# Side-chain swaps in a minibinder against ribonuclease VapC

The target is bacterial ribonuclease VapC: MIVVDASAMIEVLVGGDTDPALLDELTGDIAAPHVLDLEVLSVLRGLTLAGKLAPETADRALQEYFQLNIQRHSTALLAGRIWHLRYQFTAYDASYLALAEALGVPLITCDKKLAPPGHRAEVRLFPL

The starting binder: MALSRREAREIQRRYGQVGYLAFSRLRERPPYRPRARSPEAFFASFPSPEAAYREYERLLRAQ

The two are predicted to dock like this:
Amino acid sequence: MIVVDASAMIEVLVGGDTDPALLDELTGDIAAPHVLDLEVLSVLRGLTLAGKLAPETADRALQEYFQLNIQRHSTALLAGRIWHLRYQFTAYDASYLALAEALGVPLITCDKKLAPPGHRAEVRLFPL
Amino acid sequence: MALSRREAREIQRRYGQVGYLAFSRLRERPPYRPRARSPEAFFASFPSPEAAYREYERLLRAQ
Repeated sequence: MIVVDASAMIEVLVGGDTDPALLDELTGDIAAPHVLDLEVLSVLRGLTLAGKLAPETADRALQEYFQLNIQRHSTALLAGRIWHLRYQFTAYDASYLALAEALGVPLITCDKKLAPPGHRAEVRLFPL
Repeated sequence: MALSRREAREIQRRYGQVGYLAFSRLRERPPYRPRARSPEAFFASFPSPEAAYREYERLLRAQ
């Protein structure tokens, strides 16, 4: 099991040259905080409005995304840890870190902003 | 043609999430369409679900 963030999810949904090491991380069970849904929707919206993603590709990506088997976790159960991390991380970023800590599993990300120390999550940054 | 939720779950159980994405994307494209209309026949063509995903990306880059 791993925790995935929006950056890694978007790469898999609409990337064109995905790091094979990232694909290997996604062979098992996937967990995420509920906020992942809103972040995926927001990123796909932004790419589509900017003309960087064809609308039919975004529609397919959203359909695939909501058919993925993702174990979703409530913010309420993570809120204390998210709040503790507030001086270094946004609430969105801290939700992924807090979940990875709580489950004792790696966080898979393409966003180097999640790599700094200050938490107990194992962050695996892609591409390698 | 989108997969039903039941179909998607069965593929995910057997071939993982990456396998599901590859199958969903490739099963409607030549030469994979309509490979026996079964996931088993489709995945028999690849050494792994990840290989099927990379084949999709290869086809995108060839366009």

Every structure and binding outcome described here is computed rather than measured.

## Step 1: L21A/E57L

L21A/E57L weakens predicted affinity for the target. In the starting binder, L21 rests against target E64 and L68, while E57 lies along target loop G16–T18 and hydrogen-bonds to T18. The variant cannot be placed reliably. Lost packing or lost hydrogen bonds could be responsible, so neither swap takes the blame alone.

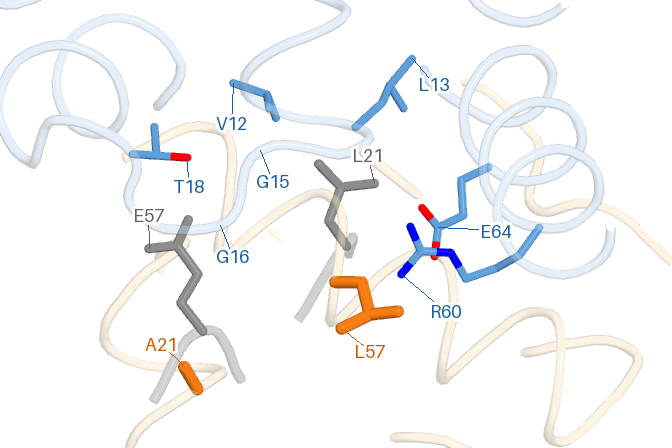
L21A/E57L laid onto the starting pose near target G16, T18 and E64, with old side chains gray, new ones orange and target residues blue. Only one of the repeated predictions is pictured each time, with dashes for its possible hydrogen bonds; the discussion ignores those that don't recur across predictions.

## Step 2: L3F

L3F is expected to weaken the complex. Binder loop residue L3 hydrogen-bonds to target Q67 through its backbone, which phenylalanine could also do. The variant's pose is uncertain, and the contacts do not explain the loss.

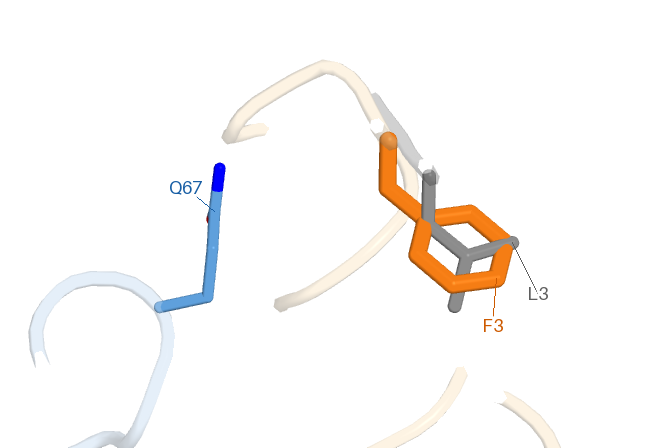
L3F beside target Q67.

## Step 3: Y20L

Our model suggests that Y20L hinders recognition of the target. Y20, in binder helix 2, lies against target E64, Q67 and L68 and hydrogen-bonds to Q67. Leucine yields no dependable pose, perhaps because it lacks both the broad ring and the hydroxyl.

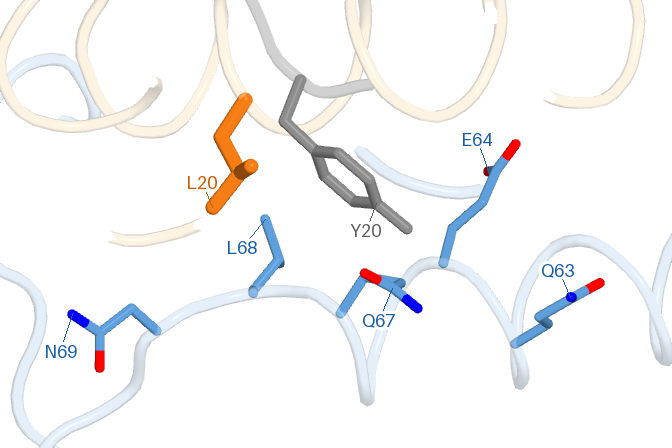
Y20L among target E64, Q67 and L68.

## Step 4: V18I

If V18I is applied, binding is predicted to go down. V18, also in binder helix 2, makes a hydrophobic contact with target L26. Isoleucine adds just one carbon, yet the binder's placement becomes unclear, suggesting a site sensitive to shape.

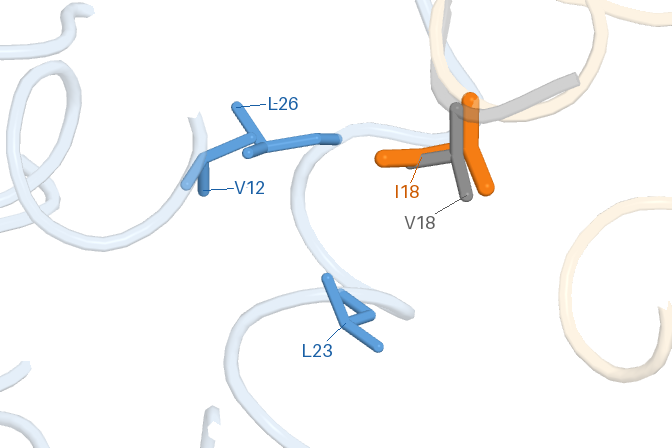
V18I near target V12, L23 and L26.

## Step 5: Y20Q

When Y20Q is modeled, the complex is destabilized. Glutamine could in principle hydrogen-bond to target Q67, but no reliable pose emerges. With both polar and aliphatic replacements faring worse, the ring's fit against target E64, Q67 and L68 probably matters. The starting binder remains the working design.

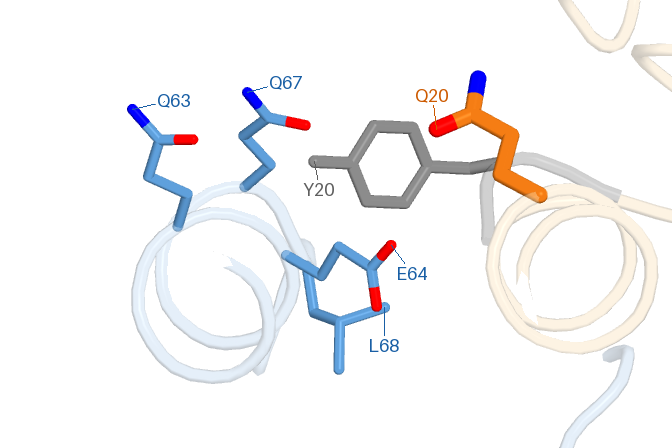
Y20Q beside target E64, Q67 and L68.

## Step 6: E50T

E50T improves predicted affinity. E50, in binder helix 4, touches target L23 and T27 but holds its negative charge near target D24. Neutral threonine hydrogen-bonds to D24 and sits against target P20 and L23, so a repulsion appears to give way to an attraction.

Nearby, binder R54 gains a salt bridge to target D17 and contact with L23. In exchange, binder E57 approaches the like-charged D17, and binder R25 loses its bond to the target V12 backbone. E50T joins the working design.

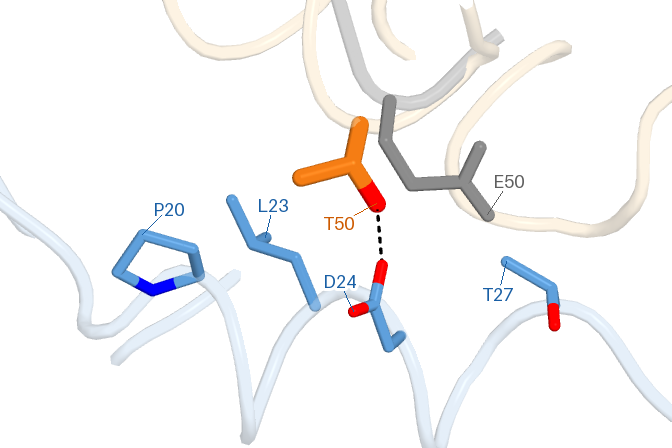
E50T with target P20, L23, D24 and T27.

## Step 7: R5K/A8G

R5K/A8G is expected to leave the complex about as stable as before. Both residues lie in binder helix 1, where R5 grazes target F66 and Q67, and A8 grazes Q67. K5 still brushes Q67, G8 makes no lasting contact, and binder S24 loses a hydrogen bond to target E64. The two positions seem peripheral, and the swaps are not kept.

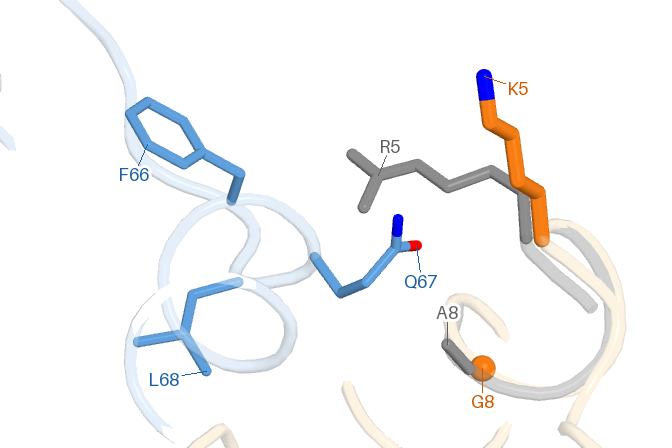
R5K/A8G near target F66, Q67 and L68.

## Step 8: Y20L/T50R

Our model suggests that Y20L/T50R severely hinders recognition. The pair removes the binder's ring from target E64, Q67 and L68, along with the threonine that bonds to target D24. Arginine might seem a natural partner for aspartate, but there is no trustworthy pose to inspect. Since Y20L is unfavorable alone, the effect of T50R remains unknown.

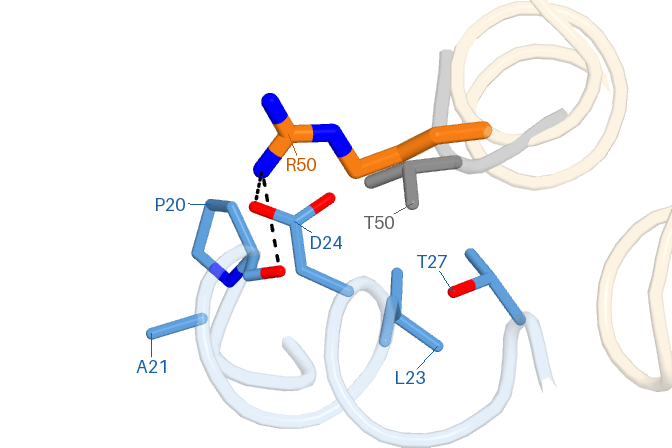
T50R near target P20, L23, D24 and T27.

## Step 9: R54Y

With R54Y, binding is predicted to fall. In binder helix 4, tyrosine preserves arginine's hydrogen bond to the target T18 backbone and its contacts with P20 and L23, but cannot form the salt bridge to target D17. Binder T50 also lets go of target P20 and D24, and binder S24 of target E64, although binder R25 regains its bond to target V12. The missing positive charge is a likely cause on this acidic surface.

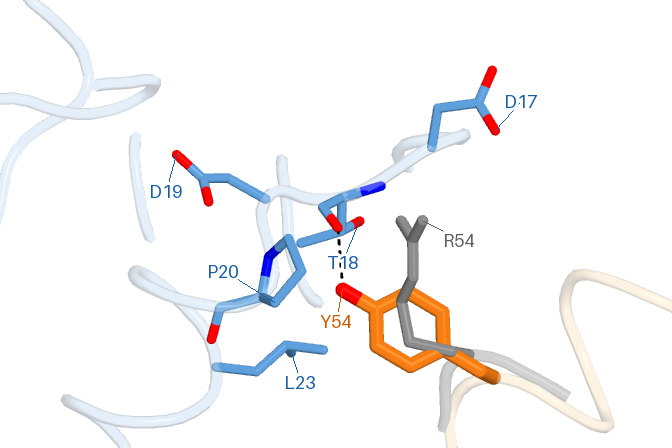
R54Y with target D17, T18, P20 and L23.

## Step 10: R5L

When R5L is modeled, the stability of the complex is essentially unaffected. Leucine settles against target Q67, which arginine only skims. Small gains, such as binder Q12 touching target L68, come with losses, such as binder S24's bond to target E64. These may cancel out, and the working design keeps R5.

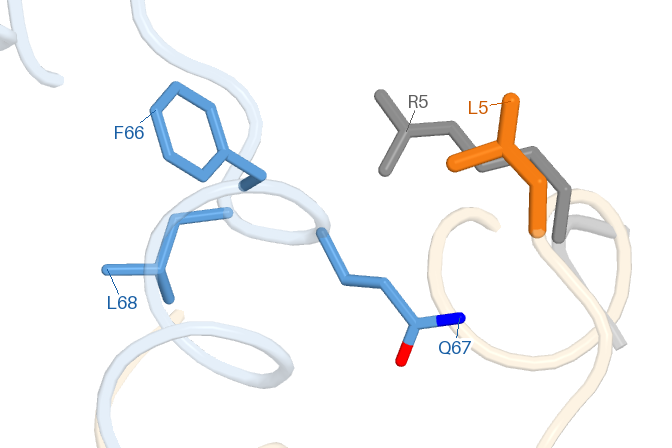
R5L beside target F66, Q67 and L68.

## Step 11: Y53G

Y53G greatly weakens predicted affinity. Y53, in binder helix 4, covers target V12 and L23 and hydrogen-bonds to the V12 backbone. Glycine has no side chain to do either job, and its flexibility may also loosen the helix. The variant finds no convincing position on the target.

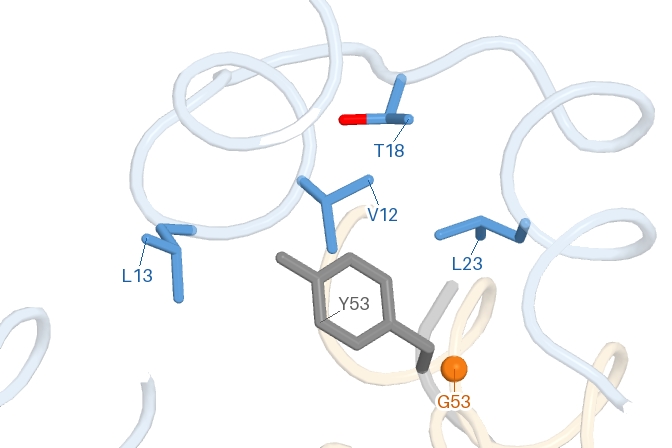
Y53G near target V12, L13, T18 and L23.

## Step 12: Q17N

Q17N is expected to strengthen the complex greatly. At this site in binder helix 2, both amides touch target I30, L68 and N69 and hydrogen-bond to the N69 backbone. The differences appear elsewhere: binder V18 and P49 now reach target T27, and binder T50 bonds to the target D24 backbone.

Asparagine is one methylene shorter, so it may make the same contacts while letting neighboring parts of the binder sit closer. Q17N is carried forward with E50T.

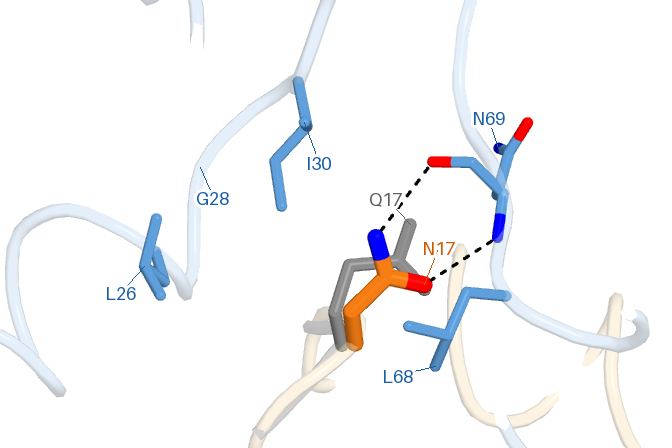
Q17N among target I30, L68 and N69.

## Step 13: R25H

Our model suggests that R25H has little effect on recognition. R25, in binder helix 2, forms a salt bridge with target E64 and bonds to the target L13 backbone. Histidine instead hydrogen-bonds to E64 and leans on both it and target R60, while binder Y20 and S24 lose contacts with E64. One polar arrangement apparently substitutes for another, and R25 stays.

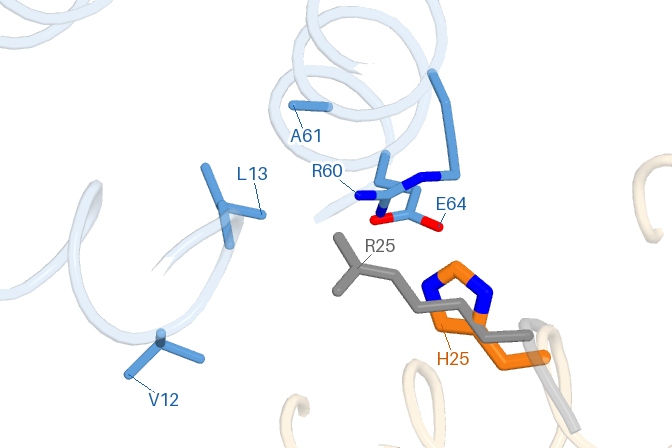
R25H with target L13, R60 and E64.

## Step 14: V18S

If V18S is applied, binding is predicted to drop sharply. In the working design, V18 now nestles against target L23, L26 and T27. Small, polar serine is probably a poor cover for this largely hydrophobic patch, and the variant has no well-defined pose.

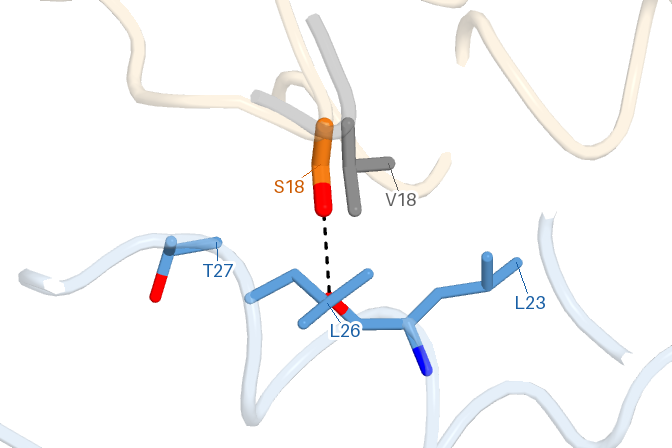
V18S near target L23, L26 and T27.

## Step 15: V18L

When V18L is modeled, the complex is destabilized. Leucine retains contact with target L23 but loses L26 and T27. Binder P49 also leaves target T27, and binder T50 loses target P20 and its bond to the D24 backbone. Despite new contacts farther away, the longer side chain seems to disturb the seating of helix 4.

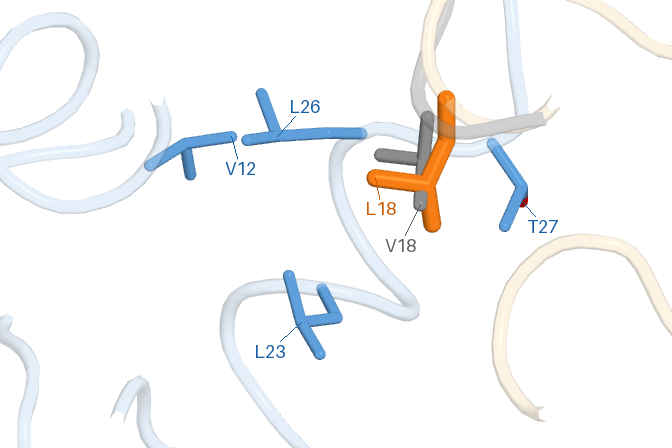
V18L with target V12, L23, L26 and T27.

## Step 16: V18M

V18M greatly weakens predicted affinity. Methionine keeps valine's contacts with target L23, L26 and T27 and even reaches target V12, while binder Y20 gains a bond to target Q67. Yet binder P49 and T50 suffer the same losses as with leucine.

The contacts do not explain why the penalty is larger here. Taken together, the isoleucine, serine, leucine and methionine results suggest that this site needs a side chain both nonpolar and compact, and V18 stays.

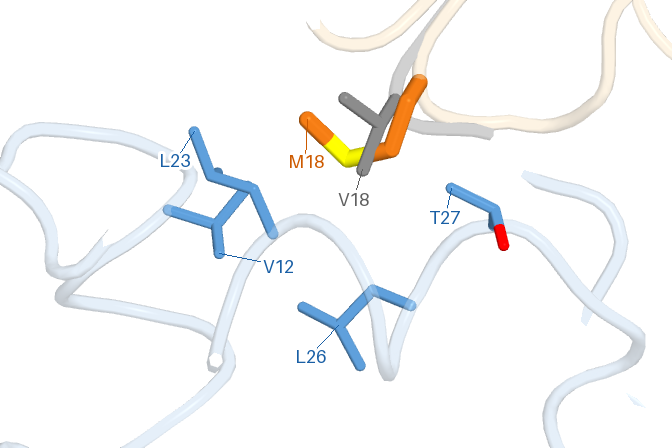
V18M among target V12, L23, L26 and T27.

## Step 17: A2L/E57Q

A2L/E57Q is expected to strengthen the complex. In the binder's N-terminal loop, A2 has no stable contact, whereas leucine lies against target Q63 and Q67. In helix 4, Q57 removes the negative charge beside target D17, keeps the hydrogen bonds to target T18, and bonds to the backbone of G15 in place of D17.

Binder Y20, L21 and S24 gain contacts with target Q67, L13 and R60, respectively, though binder Y53 loses its packing against target V12. Added hydrophobic contact and charge relief are both plausible causes, and neither swap is tested alone. Both are kept.

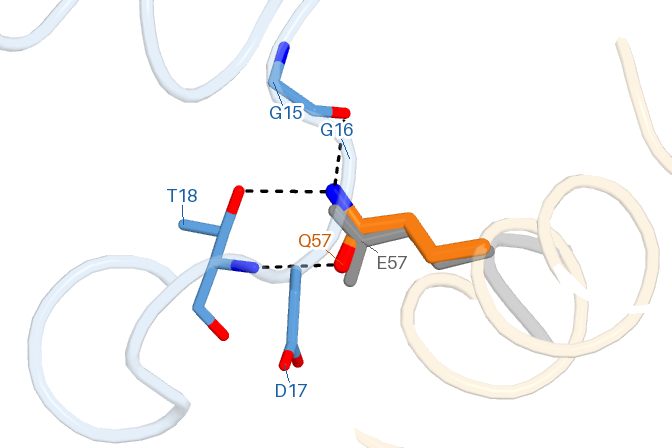
E57Q beside target G15, G16, D17 and T18.

## The resulting design: A2L/Q17N/E50T/E57Q

The best design overall has a confidently modeled interface and is predicted to bind far better than the starting binder.

Its sequence: MLLSRREAREIQRRYGNVGYLAFSRLRERPPYRPRARSPEAFFASFPSPTAAYREYQRLLRAQ

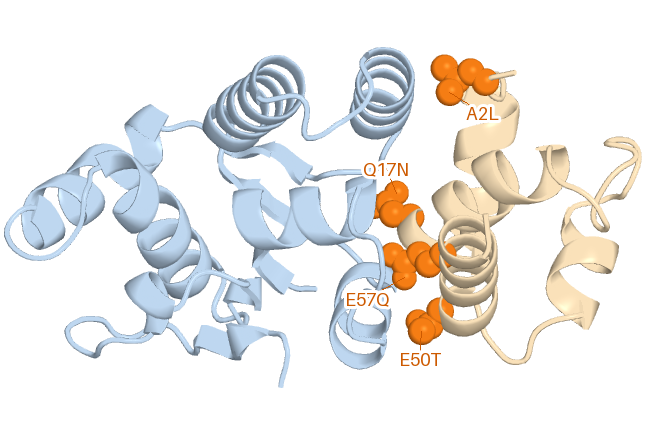
The whole final complex, with the target pale blue, the binder pale orange and the A2L/Q17N/E50T/E57Q side chains as orange spheres.

## What VapC wants from a binder

Along binder helix 2, the predictions favor a close fit: a short amide at 17 for the target N69 backbone, valine at 18 for target L23, L26 and T27, and tyrosine at 20 across target E64, Q67 and L68. Leucines at binder positions 2 and 21 add packing, though the evidence for each comes from paired swaps. Positions 5 and 8 appear tolerant, and 25 accepts arginine or histidine.

Along binder helix 4, they favor side chains suited to target D17 and D24: a small, neutral hydrogen-bonding residue at 50, arginine at 54 and probably a neutral amide at 57. Tyrosine at 53 links the target V12 backbone with the hydrophobic surface at target L23.

The predictions argue against placing acidic side chains beside those aspartates, removing the binder's rings at 20 and 53, giving up the charge at 54, or making position 18 larger or polar.